# Designing a nanobody against an SH2 domain

The target is an SH2 domain-containing protein from a sea star (Asteroidea). The site spans a helix, a sheet and neighboring loops, mixing charged side chains with a small hydrophobic patch.

Target sequence: MAKEIPAWYFGKVTKDVAHERLAGTMSGTFLVRDNETSRGSYVISMNDNGMVVDYDIRKTGRTLKIRDRDFADLDALIGYYQKYPLDTITLDTPCSKEGMPSPPISPSWHK

Starting nanobody: QVQLQESGGGLVQAGGSLRVSCAASGRTSSIRTSAWFRQAPGKEREFLAAMNRDGRTNYGDSVRGRFTISRDYAKNSVDLQLDGLRPEDTAVYYCAAVVDSVDRSADSSIRYWGQGTQVTVSS

In silico complex, binder last:
Amino acid sequence: MAKEIPAWYFGKVTKDVAHERLAGTMSGTFLVRDNETSRGSYVISMNDNGMVVDYDIRKTGRTLKIRDRDFADLDALIGYYQKYPLDTITLDTPCSKEGMPSPPISPSWHK
Amino acid sequence: QVQLQESGGGLVQAGGSLRVSCAASGRTSSIRTSAWFRQAPGKEREFLAAMNRDGRTNYGDSVRGRFTISRDYAKNSVDLQLDGLRPEDTAVYYCAAVVDSVDRSADSSIRYWGQGTQVTVSS
Repeated sequence: MAKEIPAWYFGKVTKDVAHERLAGTMSGTFLVRDNETSRGSYVISMNDNGMVVDYDIRKTGRTLKIRDRDFADLDALIGYYQKYPLDTITLDTPCSKEGMPSPPISPSWHK
Repeated sequence: QVQLQESGGGLVQAGGSLRVSCAASGRTSSIRTSAWFRQAPGKEREFLAAMNRDGRTNYGDSVRGRFTISRDYAKNSVDLQLDGLRPEDTAVYYCAAVVDSVDRSADSSIRYWGQGTQVTVSS
């Protein structure tokens, strides 16, 4: 079944762009982006009390691994960490996509 | 590695001011964000201020307008000016820094903490 793109999924967005979007947001604001160099892997970027931090999500066969825990898919991973701390705090609020020049429709992003 | 050392803490009267400094050593050019926190006995660690490499700042709600974060490029330090101090500001003040992991197979952050400096505000 096709799923709508989650509000927290930013797709192909560079680290610098993600960090700029997250700077000055409330603690617990987060986004998920594609790993720039590893297909099928992702990165959570989050404002943790004023510090923007990144957490690698590695594809492992048919599952996704973050820190010491495996998940069936990205929705399960994010849903879990919205309830339980990822490192120090939970994932609270998806970062706003407002102010982007246009919705990304093609595989490439203009920076 | 990055090492952080706080200084400038002490005893001050209510309404007074202090400047706490965070000196960084090691791979300091890798620091993306420097931040200040505090922790009073029996309370959770509280965010005070952060400064990104580009100079953008962010402040905690409880201290906005009273505390100012700044960078001293000559000393390679990030300082926090504490103005309008109150007894409830009494705490250990901690410096923190965020750098990227050097492991090229991971896109993750590493946080470093200093040992803290005590600030005590008398009424």

Every structure and change in binding here is predicted, not measured. Numbering runs sequentially along each chain, without an antibody scheme. Each variant is compared with the template, the best design so far, and mutations always refer to the binder.

## CDR3 and the target's charged surface

If we swap in S101→D, does the binder hold the target any differently? Yes, it is predicted to hold on better. Neither residue makes steady contact from this CDR3 position, so the effect is probably indirect. Binder A106 and D107 gain backbone hydrogen bonds to target K15 and D56, respectively, while D107 loses its salt bridge to K15. This variant becomes the template.

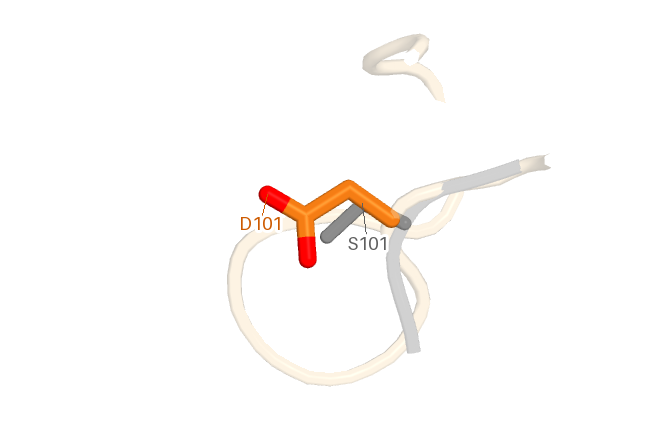
Close-up of S101→D, with the old side chain gray and the new one orange; target residues, blue in these views, are too distant to appear here. Dashes in these pictures mark polar contacts in a single prediction; only those that persist from model to model count as bonds in the text.

Does R111→E tend to improve or spoil binding? It is predicted to spoil it badly. The CDR3 arginine forms salt bridges with target D48 and D87, hydrogen-bonds to Y55, and lies against M51 and V53. Glutamate would bring negative charge to those aspartates, a plausible reason why no reliable binding arrangement emerges.

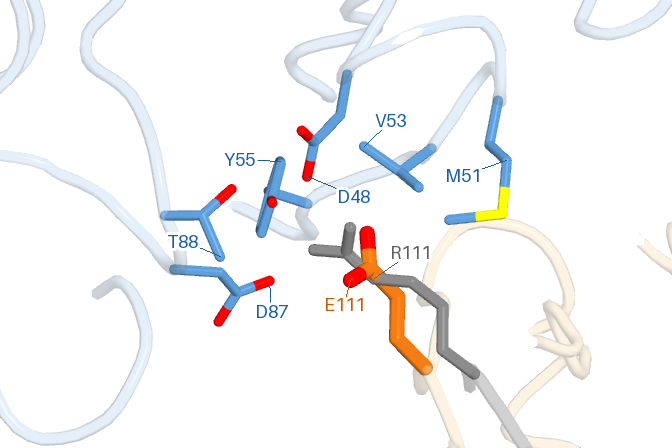
R111→E with target D48, M51, V53, Y55, D87 and T88.

Is D100→N bad news? Yes, predicted binding suffers. The CDR3 aspartate pairs with target K15, though it also sits near the like-charged target D54. Asparagine removes that repulsion but offers K15 only a hydrogen bond, suggesting that the salt bridge is worth its cost.

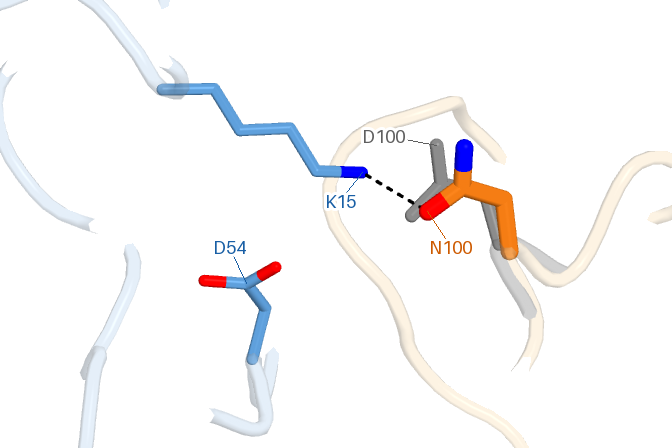
D100→N with target K15 and D54.

With S105→N + S108→T + R111→N, should we expect improvement? No, expect a steep decline. In the template's CDR3, S105 rests against target D56, S108 grazes target D54 and D56, and R111 bridges D48 and D87. The variant cannot be placed with confidence. Losing the arginine is the obvious suspect, but three simultaneous mutations cannot establish that.

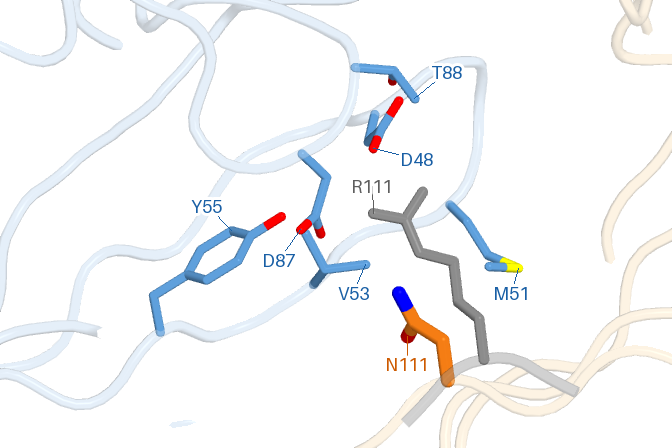
R111→N, one of this variant's mutations, with target D48, M51, V53, Y55, D87 and T88.

Is S105→D + S109→Y + R111→Q positive, negative or neutral for affinity? Strongly negative, by prediction, with no dependable complex. Aspartate would approach the acidic target D56, and glutamine lacks the arginine's charge. Tyrosine might crowd the spot where binder S109 lies on target V53 and pairs backbones with target D54. Any of these could contribute.

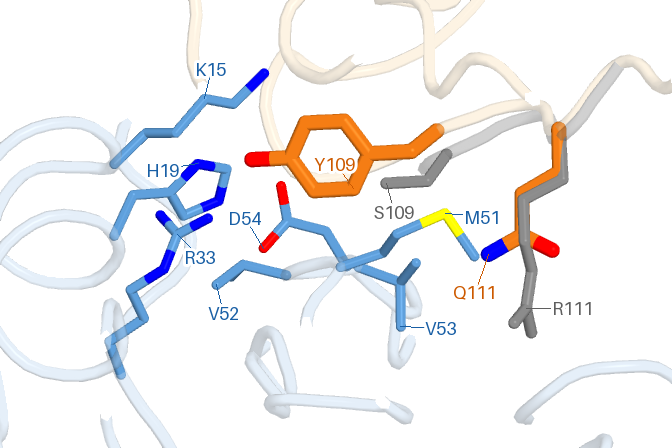
R111→Q and S109→Y laid onto the template's pose, with target residues including K15, M51, V53 and D54.

## The three loops along the helix and sheet

Does T33→V + N58→K + S105→F reduce affinity? Yes, the computed drop is large. Binder T33 in CDR1 brushes target G50 and M51, and N58 in CDR2 brushes G24 and G50; neither replacement keeps steady contact. F105 trades packing on target D56 for a backbone hydrogen bond to target T37. The backbone bonds from binder A106 and D107 disappear, hinting at a disturbed CDR3, though no one mutation can be blamed.

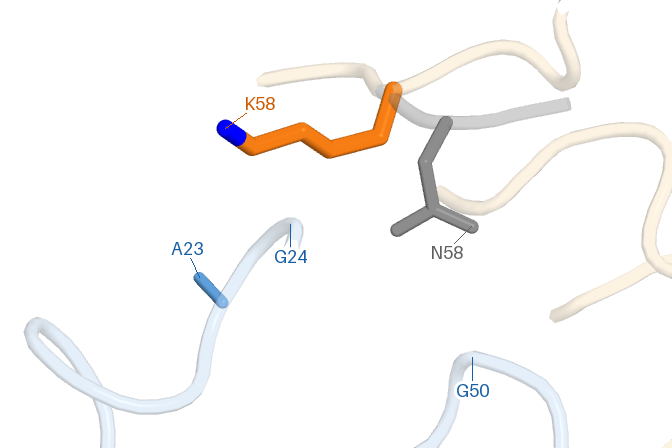
N58→K with target A23, G24 and G50.

Does R111→N alone change the binder's hold? Yes, the modelled hold is far weaker, and the binder finds no convincing position. Asparagine is short and neutral, so it cannot replace the salt bridges to target D48 and D87. Removing the arginine is thus enough for a large loss, even without reversing the charge.

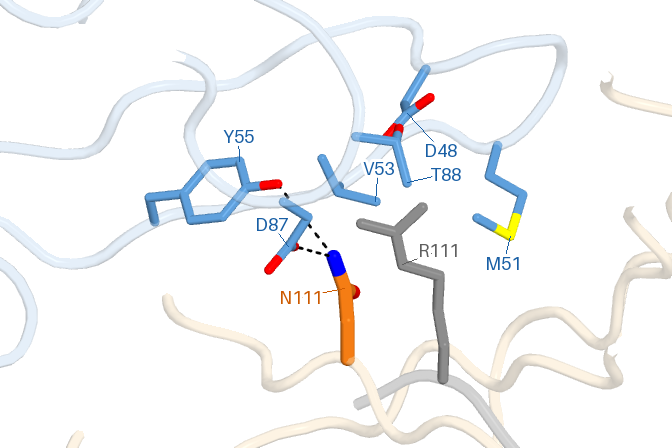
R111→N with target D48, M51, V53, Y55, D87 and T88.

Would S109→N help or harm binding? The prediction is severe harm, with no trustworthy placement. Serine tucks against target V53 and hydrogen-bonds to the backbone of target D54. Asparagine is also polar, but its longer side chain may not fit where the two backbones meet.

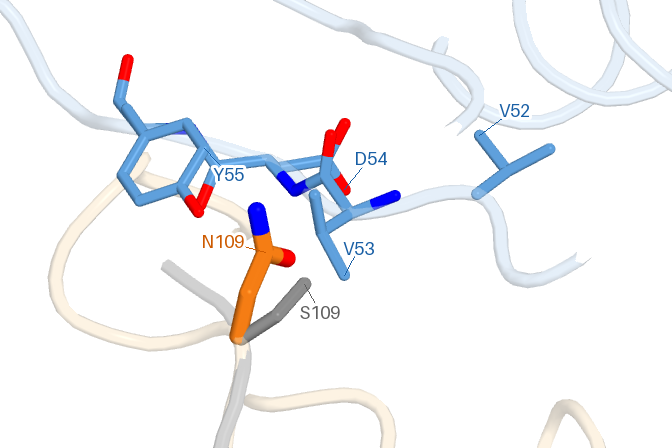
S109→N laid onto the template's pose, with target V52, V53, D54 and Y55.

Does R32→K spell trouble? Yes, predicted binding falls sharply. This CDR1 arginine lies against target H19 and hydrogen-bonds to both H19 and the backbone of V52. Lysine keeps the charge but makes no lasting contact, so arginine's flat tip, with its several hydrogen-bond donors, seems to matter.

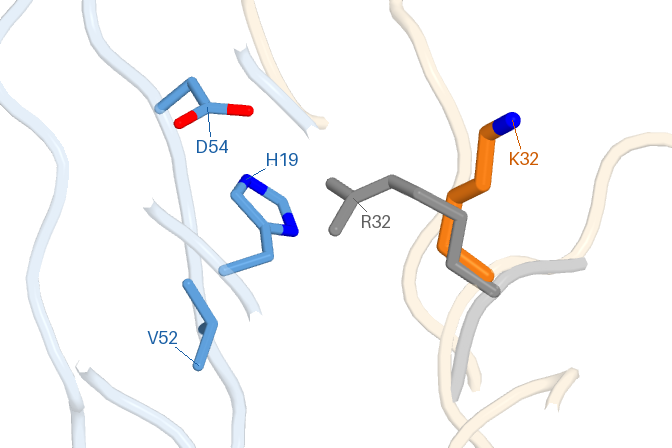
R32→K with target H19, V52 and D54.

Should we expect a gain from D100→E? No, expect a decline. Glutamate retains the salt bridge to target K15, but binder D107 loses its backbone pairing with target D56 and nears the like-charged target E36. The extra length may nudge the loop. Together with the asparagine result, this suggests that both charge and size count here.

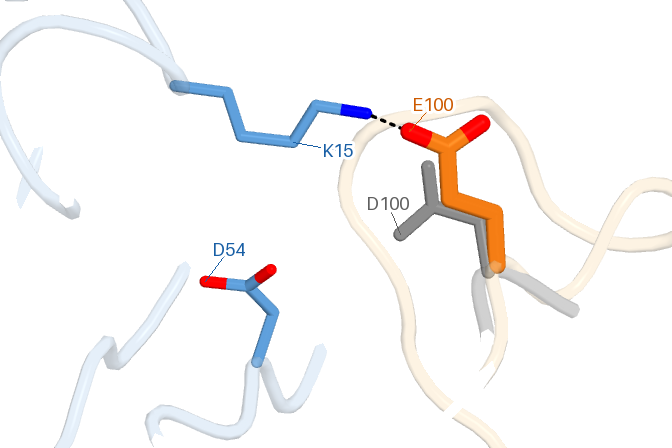
D100→E with target K15 and D54.

How should we rate R32→T + R56→K + S109→P? Very negative for predicted affinity, and the pose becomes uncertain. Threonine lacks the reach of R32 toward target H19, while lysine changes the CDR2 side chain that pairs with target E20. Proline has no backbone NH to donate and could disrupt pairing with target D54. Their separate effects are unknown.

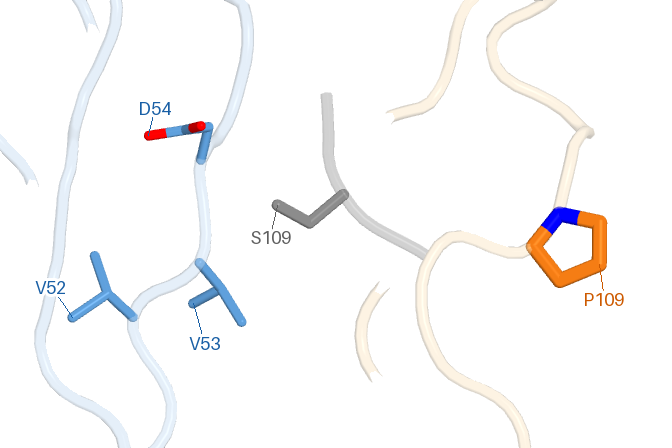
S109→P laid onto the template's pose, with target V52, V53 and D54.

Does T33→P + S105→D + A106→R lower affinity? Yes, greatly, according to a prediction that yields no credible complex. Proline could constrain CDR1 near target G50 and M51, and aspartate could repel target D56. Arginine adds positive charge where the A106 backbone bonds to target K15. These remain possibilities, since none is tested alone.

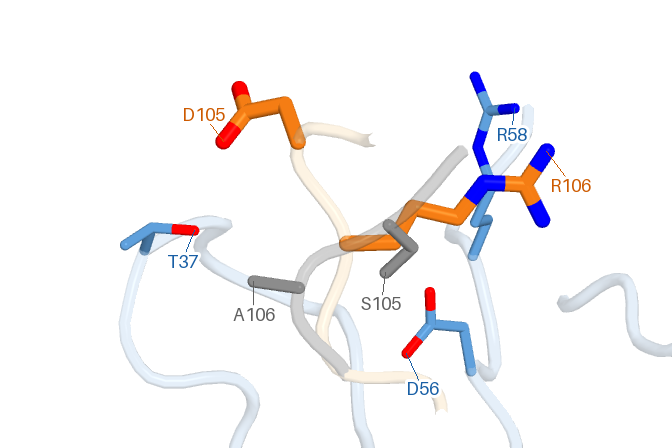
A106→R and S105→D with target T37, D56 and R58.

## CDR2 and the strand beside CDR3

If we swap in N58→L, does the hold change? Yes, it is predicted to weaken. Asparagine lightly touches target G24 and G50, whereas leucine skims N49 and G50 as the whole binder shifts. Binder R111 gains a hydrogen bond to target T88, but F47 loses its packing on target G50, and V98 on target V53. That lost packing may explain the decline.

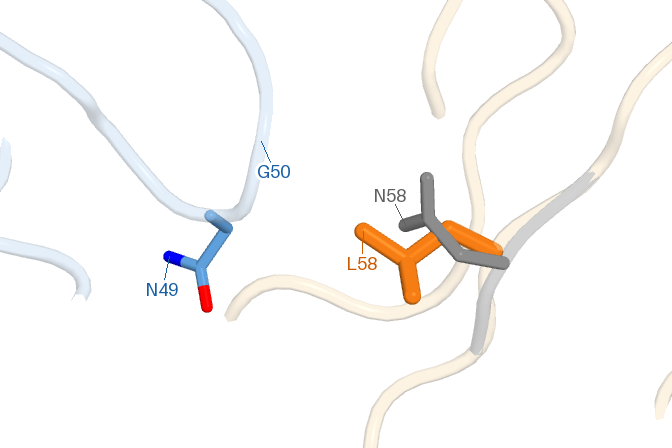
N58→L with target N49 and G50, the old binder laid onto the new pose.

Does the binder's D54→N improve or spoil binding? It is predicted to improve it. Neither residue touches the target steadily from this CDR2 position, though removing a negative charge near target E20 might help. Elsewhere, binder R104 gains a backbone hydrogen bond to target R58, and R111 now also rests against target D48. This variant is the new template.

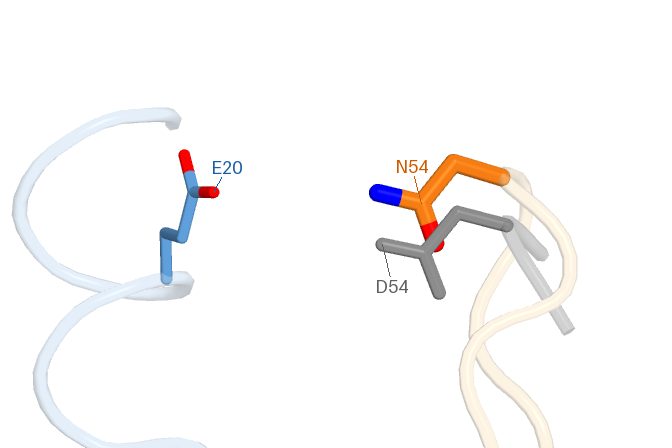
Binder D54→N with target E20.

Is V102→S + A106→S + S109→T bad news? No, predicted binding rises. Position 102 stays out of contact, while S106 gains a hydrogen bond to target D56, which alanine's side chain cannot make. T109 keeps serine's bonds to the backbone of target D54, adds a bond to its side chain, and packs on it instead of V53.

Binder R56 gains a hydrogen bond to the backbone of target E20, and the D107 backbone bonds to target K15 and D56. Binder R32 loses its hydrogen bond to target H19, and R104 its bond to target R58. The credit belongs to the set, and all three mutations enter the template.

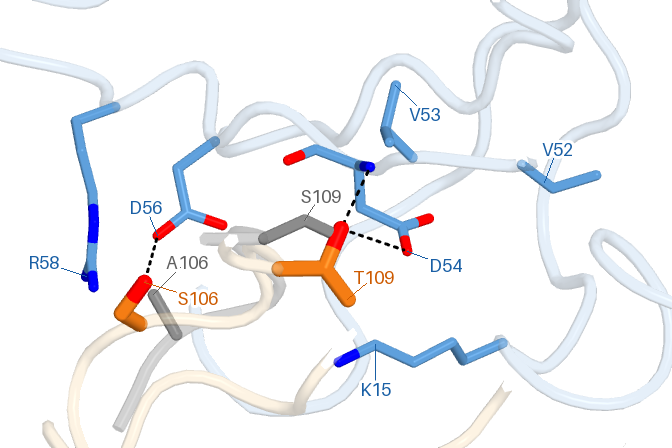
S109→T and A106→S with target residues including K15, V53, D54 and D56.

With R104→Y + T109→S + I110→V, should we expect improvement? No, expect a large decline. CDR3 positions 104 and 110 make no steady contact before or after. Serine keeps the bonds to the backbone of target D54 but loses the packing and side-chain bond there. Binder D107 also loses its backbone bond to target K15 and approaches the like-charged D56. The contacts do not single out a cause.

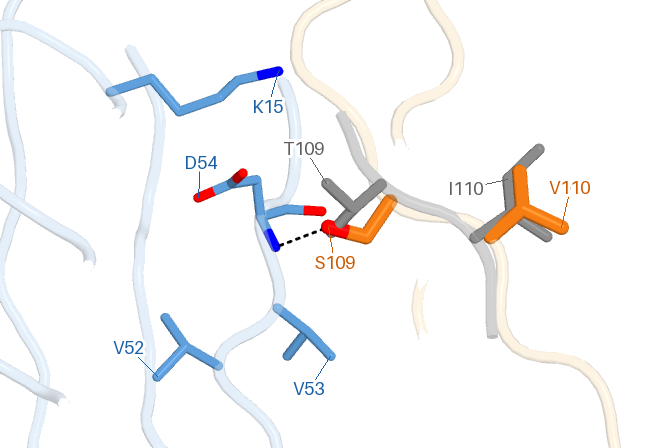
T109→S and I110→V with target K15, V52, V53 and D54.

Is T109→S alone positive, negative or neutral? Negative for predicted affinity, though less so than the triple mutation. Serine keeps the hydrogen bonds to target D54 but packs on V53 instead, and the bonds from binder R56 to the target E20 backbone and from the D107 backbone to target K15 are lost. Threonine's methyl group may steady the loop. The triple's larger drop suggests that R104→Y, I110→V or both add a cost.

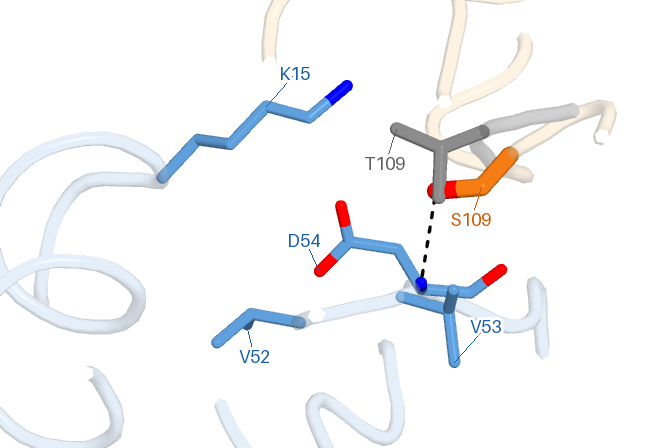
T109→S with target K15, V52, V53 and D54.

Does N58→Y reduce affinity? No, the computed result is about the same. In this template, asparagine rests against target A23 and G24, and tyrosine does likewise. The ring seems to fit without adding anything useful, so asparagine stays.

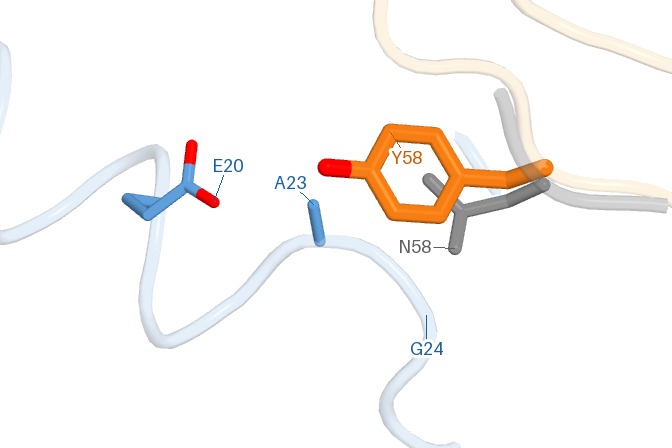
N58→Y with target E20, A23 and G24.

## What this target wants

The best design carries D54→N + S101→D + V102→S + A106→S + S109→T. It is predicted to bind far better than the starting nanobody, with a confidently modelled interface.

Final sequence: QVQLQESGGGLVQAGGSLRVSCAASGRTSSIRTSAWFRQAPGKEREFLAAMNRNGRTNYGDSVRGRFTISRDYAKNSVDLQLDGLRPEDTAVYYCAAVVDDSDRSSDSTIRYWGQGTQVTVSS

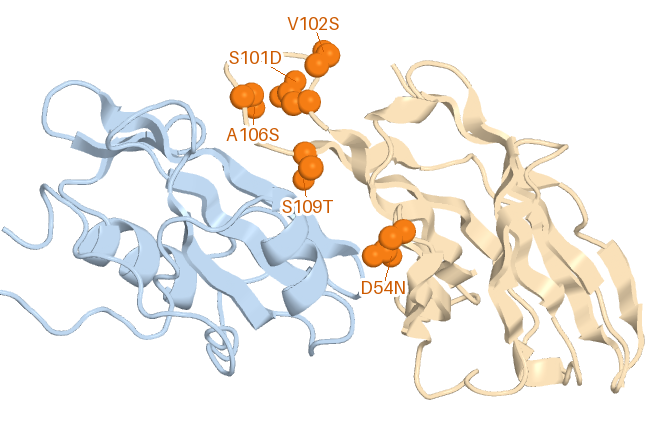
The final complex, with the target pale blue, the binder pale orange and side chains that differ from the start as orange spheres.

The predictions favor arginine at binder position 111, reaching target D48 and D87 across M51 and V53. They also favor arginine over lysine at 32, which in the final design pairs with target D16. Position 100 suits a short acid facing target K15, and 109 a compact hydroxyl side chain, preferably threonine, against target D54.

Around these, the model has binder D107 pairing with target K15 and R33, S106 bonding to D56, and R56 pairing with E20. Binder A35, F37, A96, V98 and W113 cover target M51. Away from direct contact, the predictions prefer asparagine at binder 54 and aspartate at 101.

They argue against removing the charge at 111 or 100, lengthening the acid at 100, and placing asparagine at 109 or leucine at 58. Even substitutions that preserve charge can be costly when they change a side chain's reach or shape.